The target is a DUF3489 domain-containing protein from Alphaproteobacteria, possibly a single domain of it: MSRLHLSEPETKSKMVTKQQTLIDMLKRQQGATLDEIVEATGWQKHTARGAMSGALKKRLGHLISSEKEERGRVYRIEEA

The starting binder is an antibody Fv with heavy and light variable domains: VH: EVQLQESGAELMKPGASVKISCKATGYTFTGYFIEWIKQRPGHSLEWIGEIFPHTGRTYYNEKVKGKVTFTADASSNTAYMQLSSLTSEDSAVYYCARKNSAIDYWGQGTTLTVSS VL: DIELTQSPATLSVTPGDSVSLSCRASQSVSVFLHWYQQKSHESPRLLIKYANKLESGIPSRFSGSGSGTDFTLSINSVETEDFGVYFCQQSGSSLATFGGGTKLDIK

Here is the predicted structure of the unmutated complex.
């Protein structure tokens, strides 16, 4: 019985996750469009939409609004 | 290919006004913000503001309030920046640029010299 | 306004050296930091967006890292065409601001 590497999963990364990037984008005063979210996270559009409706809204309780602006539909996190 | 072509260099006297043009080709002009950015010799880049050509909606840096006016002509794919009441502090290179999340395409710059 | 402080102001290197350029923000901008190159008598050119996303057409020797307030642009094995001034720019707020630049000079 041998184990090759046990140390790597134990260290927490300080890198910003894609989900945290989405949250940070939506908390900005200017918000974000779907295209901006895709570019910043590297997600596909359907993944970004699912993250907003699923993870942020349902699991984390964030209230997300959207509004048509000059550059497209802009999403923001509203205060609860 | 995306290109932004600015008007030529300007030599102006204090108190005058000038209008710099920025003609866009190679993309849907009305679909992206046009940014305006100032660079004085020996200084960093300074954001002046932006215009959305489809609606004509503008956003200005508070520091230039009353100094600049942006317009856009969708039929000619051209954005304009007018600077009024010129002083020596307005001597700089002025860039127009396209914003697509980040500022991805830049014009060649228009050199403005204001001298007495 | 969010101030960006770049260091060093000037960096003199020989082609083939590897370098790191620093950009620090006065408050967190998350990953909303972008890097531009400006060669003498030219317009700026976008290199890196969102701290670490390499722009299409930019050589892979360029890379970016960081988040929050501390960011780094790295050039692995500097080439002669890389000399010029490098600017960081933040989009964490609606008021875009630029750093003062780092001049990369040939030694």
């Amino acid at each position: 019985m041998s184990r090759l590497h046990l140390s790597e999963p134990e260290t927490k990364s300080k890198m910003v996750t894609k989900q945290q990037t989405l949250i940070d984008m939506l908390k900005r005063q200017q918000g974000a469009t779907l295209d901006e979210i895709v570019e910043a996270t590297g997600w596909q559009k359907h993944t970004a939409r699912g993250a907003m409706s699923g993870a942020l809204k349902k699991r984390l309780g964030h209230l997300i609004s959207s509004e048509k602006e000059e550059r497209g539909r802009v999403y923001r996190i509203e205060e609860a | 290919e995306v290109q932004l072509q600015e008007s030529g260099a300007e030599l102006m006297k204090p108190g005058a006004s000038v209008k710099i043009s920025c003609k866009a080709t190679g993309y849907t002009f009305t679909g992206y913000f046009i940014e305006w950015i100032k660079q004085r010799p020996g200084h960093s880049l300074e954001w002046i503001g932006e215009i959305f050509p489809h609606t004509g909606r503008t956003y200005y840096n508070e520091k230039v309030k009353g100094k600049v006016t942006f317009t856009a002509d969708a039929s000619s794919n051209t954005a304009y920046m007018q600077l009024s009441s010129l002083t020596s502090e307005d001597s700089a290179v002025y860039y127009c640029a396209r914003k697509n999340s980040a500022i991805d395409y830049w014009g060649q710059g228009t050199t403005l010299t204001v001298s007495s | 306004d969010i101030e960006l402080t770049q260091s060093p102001a000037t960096l003199s290197v020989t082609p083939g050296d590897s370098v790191s350029l620093s950009c620090r923000a006065s408050q967190s901008v998350s990953v909303f930091l972008h890097w531009y190159q400006q060669k003498s008598h030219e317009s700026p050119r976008l290199l890196i967006k969102y701290a670490n996303k390499l722009e299409s057409g930019i050589p892979s020797r360029f890379s970016g890292s960081g988040s929050g307030t501390d960011f780094t642009l790295s050039i692995n094995s500097v080439e002669t065409e890389d000399f010029g001034v490098y600017f960081c720019q933040q989009s964490g707020s609606s008021l875009a601001t630029f750093g003062g630049g780092t001049k990369l000079d040939i030694k």

The site on the target includes the helical residues Thr21, Asp24, Met25, Asp35, Glu36, Glu39, Ala40 and Thr41, and the loop residues Lys14, Val16, Arg28, Gln29, Gln30, Glu70 and Arg71. Numbering is sequential along each chain, with antibody residues marked heavy or light and all others belonging to the target. Each candidate makes one replacement in the incumbent, the best design so far, and is compared with it. All structures and outcomes here are computed, and none has been measured.

Problem: What does light Y50H, in CDR-L2, do to the starting design?

Solution: Predicted affinity falls. Light Tyr50 rests against Glu39 and Ala40, but with histidine the model cannot place the antibody reliably. The smaller, more polar ring may cover this stretch of helix less well.

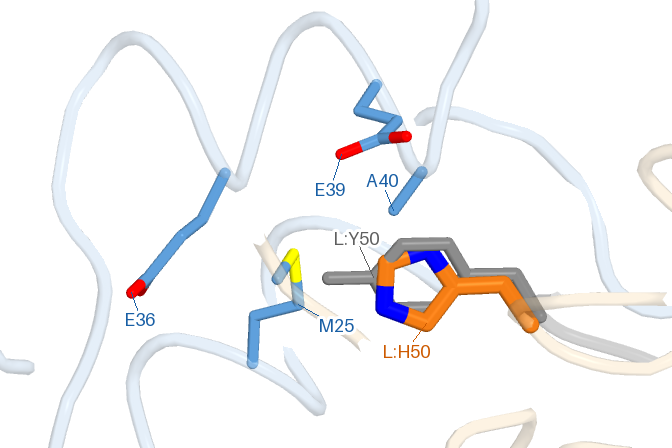
Light Y50H laid onto the earlier pose near target Met25, Glu36, Glu39 and Ala40, with the old side chain gray, the new one orange and target residues blue. Here and below, any dashes link polar atoms that lie close in one sampled model; the description keeps to bonds found in a majority of the models.

Problem: How does an acid fare at the same position, with light Y50E?

Solution: Computed binding goes down, and no dependable pose emerges. Glutamate removes the ring and would bring negative charge close to Glu39, either of which could hurt.

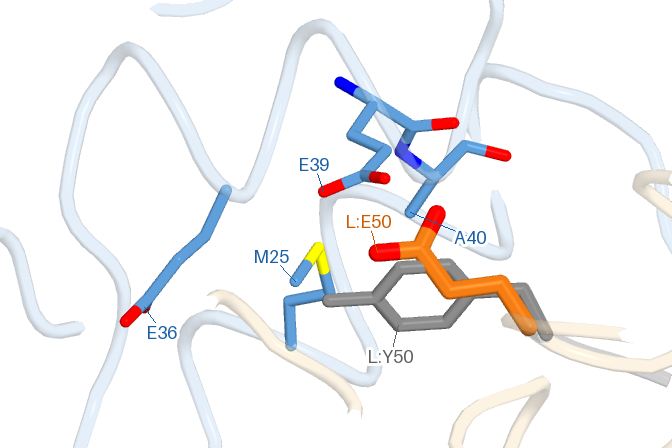
Light Y50E laid onto the earlier pose near target Glu36, Glu39 and Ala40.

Problem: What about the opposite charge, light Y50R?

Solution: This candidate is less likely to bind, by the model. Arginine could in principle pair with Glu39, yet the pose is again uncertain. Since neither charge helps, tyrosine's broad aromatic face is probably what counts, and it stays.

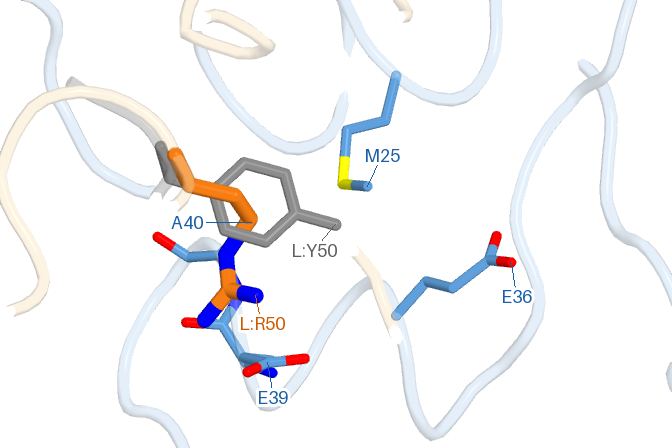
Light Y50R laid onto the earlier pose near target Glu36, Glu39 and Ala40.

Problem: What happens when CDR-L3 gains a side chain through light G92Q?

Solution: Predicted affinity rises, and this candidate becomes the incumbent. Light Gly92 only grazes Arg28 and Gln30, whereas glutamine lies against Arg28, plausibly adding contact while staying polar enough for its neighbours. Elsewhere, light Ser93 loses a backbone hydrogen bond to Gln30, and light Glu55 is no longer close to the like-charged Glu39, which may also help.

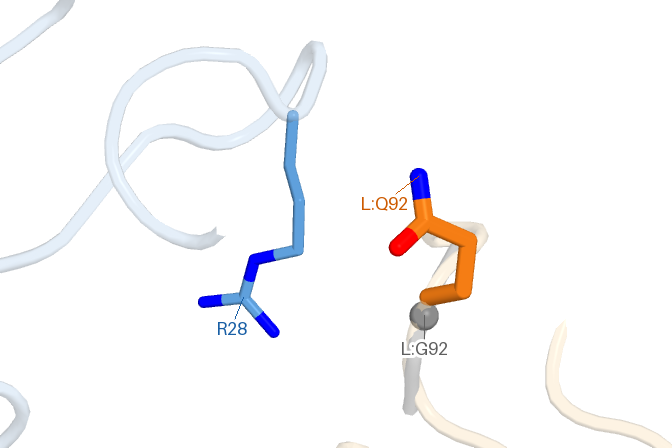
Light G92Q beside target Arg28.

Problem: What comes of adding a methyl group in CDR-L1, with light S30T?

Solution: The modelled interaction gets much weaker. Light Ser30 sits against Asp24 and hydrogen-bonds to it. Threonine also has a hydroxyl, but gives no trustworthy pose. Its branch may crowd the contact or turn the hydroxyl away.

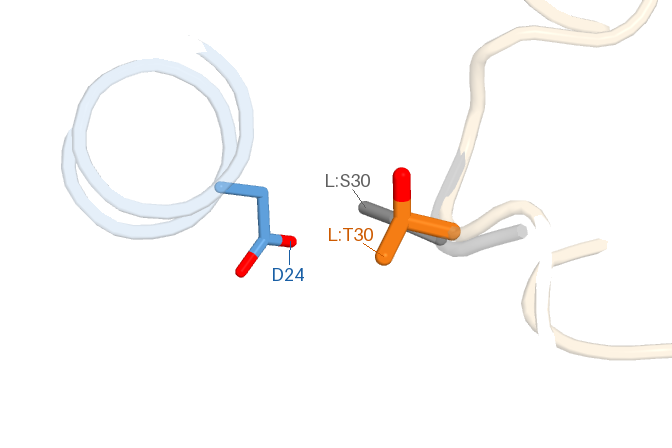
Light S30T beside target Asp24.

Problem: Does heavy Y59N, in CDR-H2, make a difference?

Solution: Computed binding is about the same, so the incumbent stays. Heavy Tyr59 hydrogen-bonds to Glu70 in the starting design but only brushes it in the incumbent, and the shorter asparagine makes no lasting contact. There appears to be little to lose here at this stage.

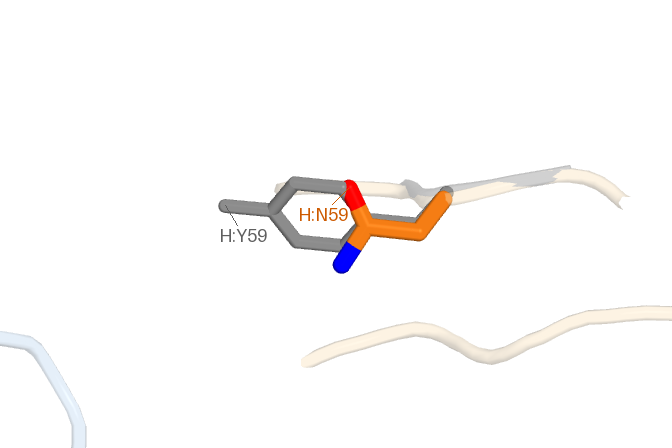
Heavy Y59N, with the old binder laid onto the new pose and no target residue close enough to draw.

Problem: What is the effect of adding a hydroxyl in CDR-H1, through heavy F33Y?

Solution: Predicted affinity rises sharply, making this the new incumbent. Heavy Phe33 leans on Arg71. Tyrosine keeps that contact and also meets Glu70, forming a hydrogen bond with it. Heavy Thr55 meanwhile trades its packing against Glu70 for a hydrogen bond. The likely advantage is that the ring is preserved while a hydroxyl donor reaches a carboxylate.

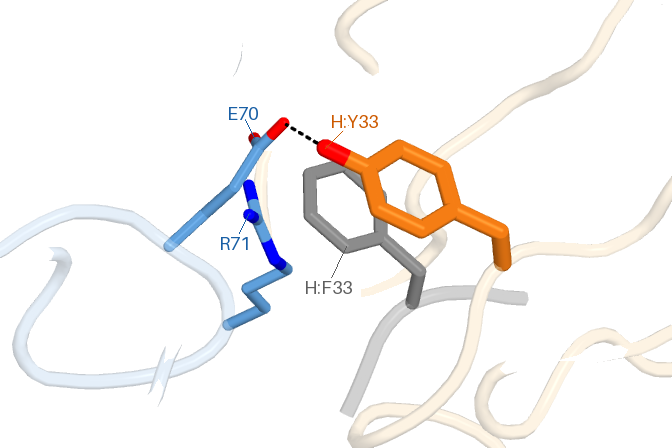
Heavy F33Y beside target Glu70 and Arg71.

Problem: How does light S30T fare now that heavy Tyr33 is in place?

Solution: Computed binding goes down steeply. The incumbent still has the hydrogen bond from light Ser30 to Asp24, while the threonine candidate has no reliable pose. The gain in the heavy chain evidently does not compensate.

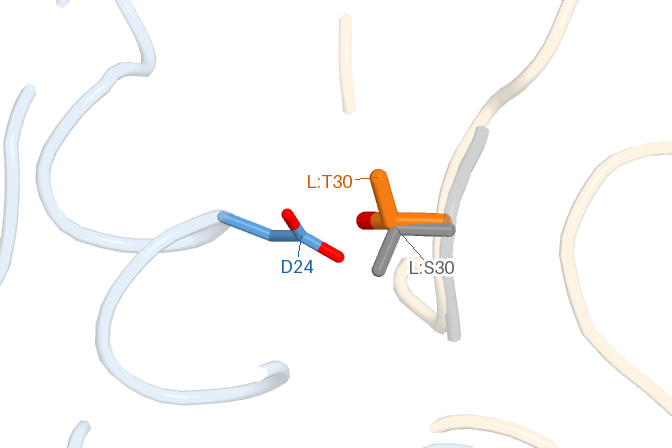
Light S30T laid onto the earlier pose near target Asp24.

Problem: What follows from a smaller hydrophobic residue in CDR-H2, heavy F52V?

Solution: The modelled interaction gets weaker. Heavy Phe52 spans Glu70 and Arg71, but valine reaches only Glu70. Heavy Tyr33 also loses its hold on Glu70, hydrogen bond included, and the bond from heavy Thr55 disappears. This suggests that the ring helps seat the target loop for its neighbours.

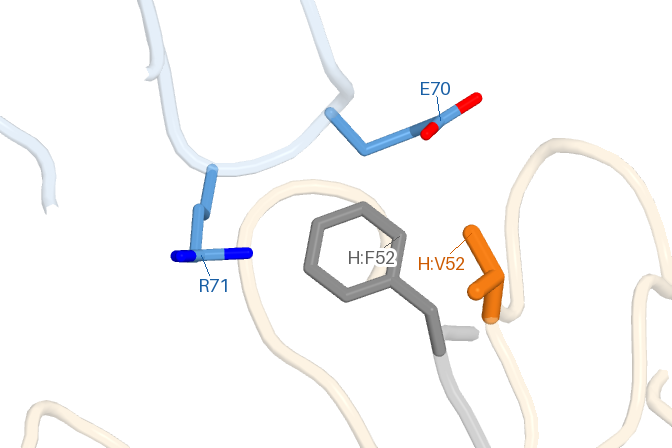
Heavy F52V beside target Glu70 and Arg71.

Problem: What does a large ring do in CDR-H3, with heavy S101F?

Solution: By the model, this candidate is more likely to bind, and it takes over as incumbent. Heavy Ser101 hydrogen-bonds to Glu39, whereas phenylalanine lies across Asp35, Glu36 and Glu39. Even acidic side chains have carbon stems that a ring can cover. That wider coverage seems to outweigh losing the serine's bond, along with the bond from heavy Thr55 to Glu70 and a contact between light Tyr50 and Met25.

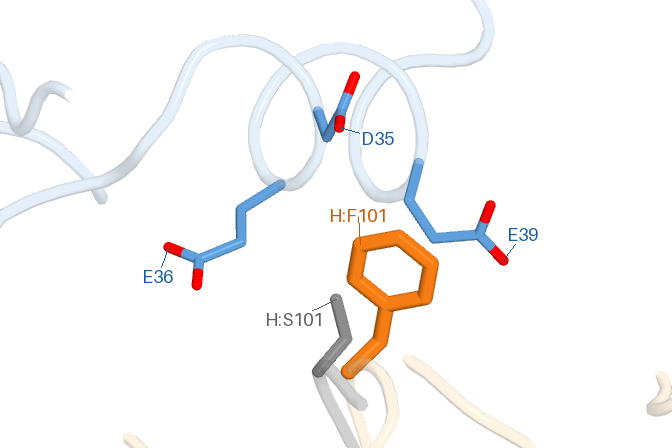
Heavy S101F beside target Asp35, Glu36 and Glu39.

Problem: How does a flexible hydrophobic side chain perform in CDR-L2, with light Y50M?

Solution: Predicted affinity falls a long way. Methionine keeps the tyrosine's contact with Ala40 but not with Glu39. Heavy Phe101 gains Met25 and loses Asp35, while heavy Arg57 and Tyr59 stop resting against Glu70. As with histidine and the charged replacements, the missing tyrosine ring is a plausible cause, and hydrophobicity alone does not make up for it.

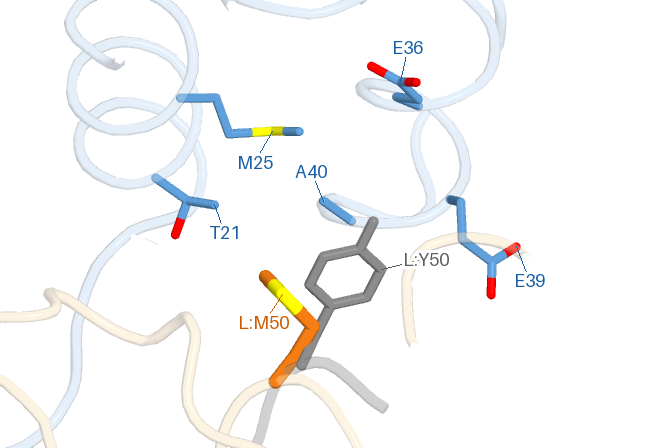
Light Y50M near target Thr21, Met25, Glu36, Glu39 and Ala40.

Problem: What does light S30T do in an incumbent carrying heavy Phe101?

Solution: The candidate is far less likely to bind, by the model. Once more, serine's close, hydrogen-bonded fit with Asp24 gives way to an unsettled pose. The same result in different backgrounds suggests that this position has little tolerance for branching.

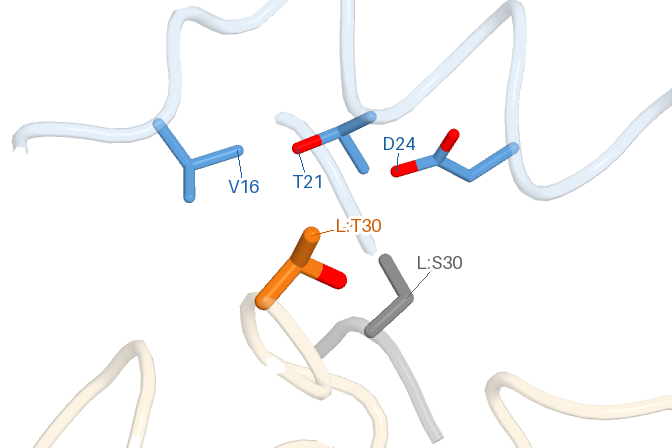
Light S30T near target Val16, Thr21 and Asp24.

Problem: What happens when an aromatic residue in CDR-L1 turns aliphatic, with light F32L?

Solution: Computed binding drops heavily. Light Phe32 nestles against Asp24, Met25 and Arg28, and with leucine the model finds no convincing arrangement. A flat ring can suit both methionine and arginine, a role that the smaller, branched leucine may be unable to fill.

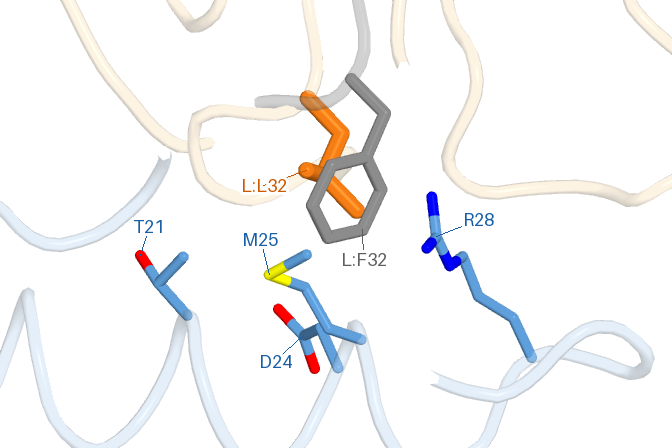
Light F32L near target Thr21, Asp24, Met25 and Arg28.

Problem: And what of the same exchange in CDR-H3, heavy F101L?

Solution: The modelled interaction becomes far weaker. Leucine retains Glu36 and Glu39 but lets go of Asp35. Light Tyr50 regains Met25, while heavy Tyr59 loses its packing against Glu70 and light Lys53 loses Ala40. Taken with the serine result, this points to the breadth of the phenylalanine ring as the useful feature.

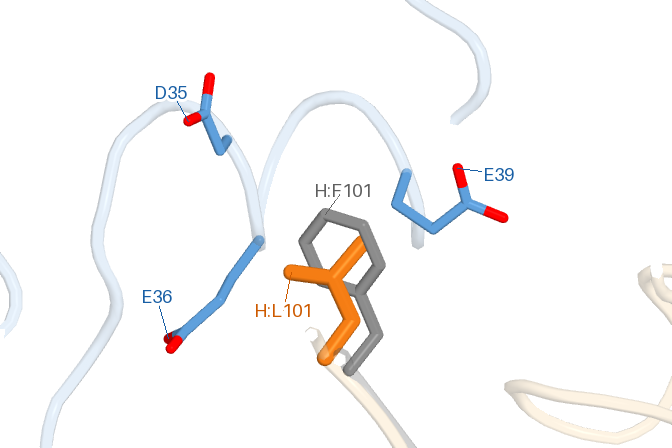
Heavy F101L beside target Asp35, Glu36 and Glu39.

Problem: What does an acid do in CDR-H2, with heavy F52D?

Solution: Predicted affinity falls sharply. Where phenylalanine covers Glu70 and Arg71, aspartate hardly reaches Glu70. Heavy Tyr33 comes away from Arg71, and heavy Arg57 and Tyr59 no longer lie against Glu70. Heavy Arg57 does gain a salt bridge to Glu70, and light Tyr50 touches Met25, but these do not make up the loss. Like valine, aspartate lacks the ring, and its charge near Glu70 may add a penalty.

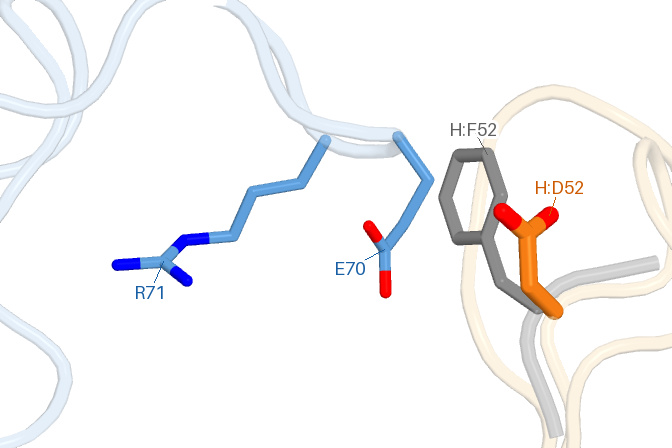
Heavy F52D beside target Glu70 and Arg71.

Problem: How does a polar amide fare in CDR-L1, with light F32N?

Solution: Computed binding goes down a great deal. Asparagine could offer hydrogen bonds to Asp24 or Arg28, but no firm pose results. It shares leucine's probable shortcoming, having no ring to spread over those residues and Met25.

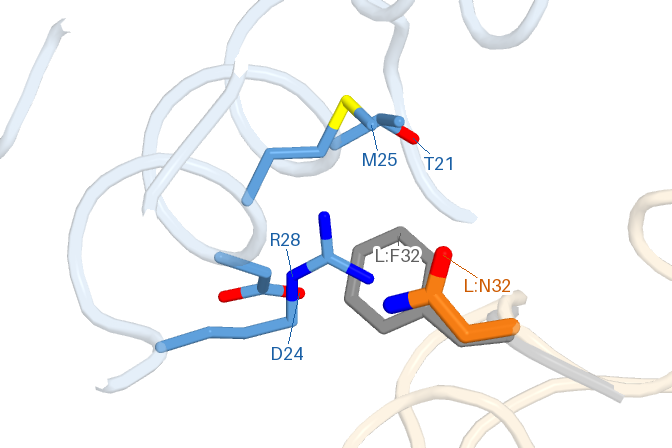
Light F32N laid onto the earlier pose near target Asp24, Met25 and Arg28.

Problem: What changes with heavy G31S, in CDR-H1?

Solution: Predicted affinity holds about level, and the incumbent is kept. Neither glycine nor serine touches the target consistently, so this position appears to lie outside the working interface.

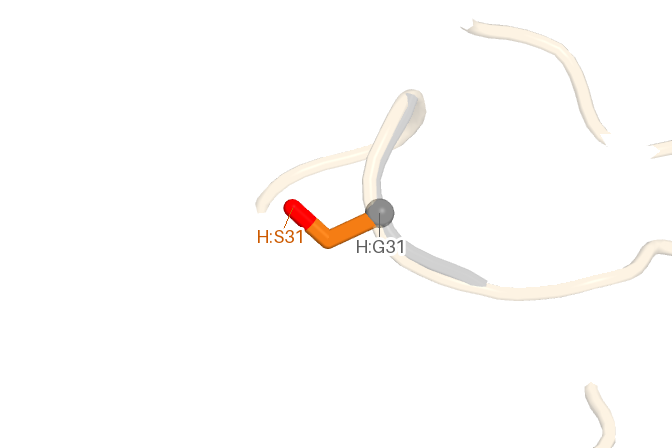
Heavy G31S, with no target residue close enough to draw.

Problem: What is the result of light F32I, in CDR-L1?

Solution: The model rates this candidate much less likely to bind. Phenylalanine's contacts with Asp24, Met25 and Arg28 give way to an uncertain pose. Isoleucine, leucine and asparagine differ in branching and polarity yet fare alike, which implicates the lost aromatic ring.

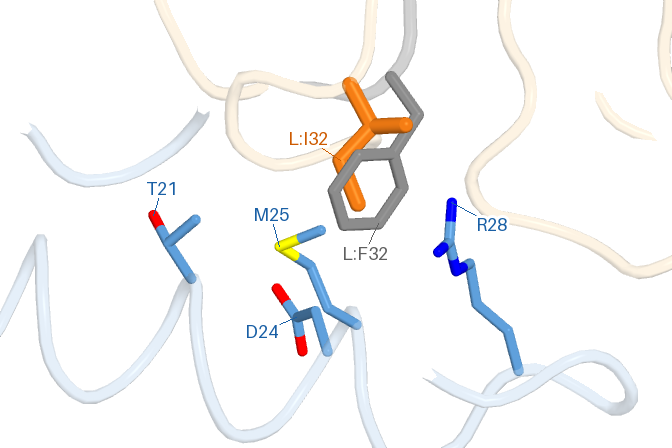
Light F32I near target Thr21, Asp24, Met25 and Arg28.

The best design overall carries light G92Q, heavy F33Y and heavy S101F. Its predicted binding is far stronger than that of the starting design, and the model is confident in its interface.

Its sequence is: VH: EVQLQESGAELMKPGASVKISCKATGYTFTGYYIEWIKQRPGHSLEWIGEIFPHTGRTYYNEKVKGKVTFTADASSNTAYMQLSSLTSEDSAVYYCARKNFAIDYWGQGTTLTVSS VL: DIELTQSPATLSVTPGDSVSLSCRASQSVSVFLHWYQQKSHESPRLLIKYANKLESGIPSRFSGSGSGTDFTLSINSVETEDFGVYFCQQSQSSLATFGGGTKLDIK

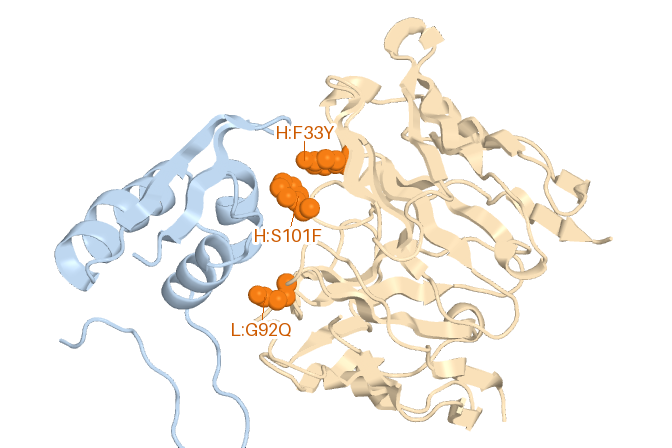
The final complex, with the target pale blue, the binder pale orange and the side chains that differ from the start shown as orange spheres.

For this target, the predictions favor aromatic rings laid across a largely charged surface, supported by well-placed hydroxyls. At the Glu70 and Arg71 loop, they favor heavy Phe52 alongside heavy Tyr33, which adds a hydrogen bond to Glu70. Along the acidic helix, they favor heavy Phe101 over Asp35, Glu36 and Glu39, and light Tyr50 over Glu39 and Ala40. Around Asp24, Met25 and Arg28, the preference is for the ring of light Phe32, a small hydroxyl at light Ser30, and the longer polar side chain of light Gln92.

Other contacts in the final model go untested, including the salt bridge from light Lys49 to Glu39 and the backbone hydrogen bonds from light Ser91 to Arg28 and Gln30. Heavy positions 31 and 59 each tolerate the one replacement tried, although heavy Tyr59 hydrogen-bonds to Glu70 in the final design and may matter more there.

The predictions argue against threonine at light position 30 and against exchanging the central rings for smaller, aliphatic or charged side chains, even when a nearby opposite charge makes the exchange look attractive.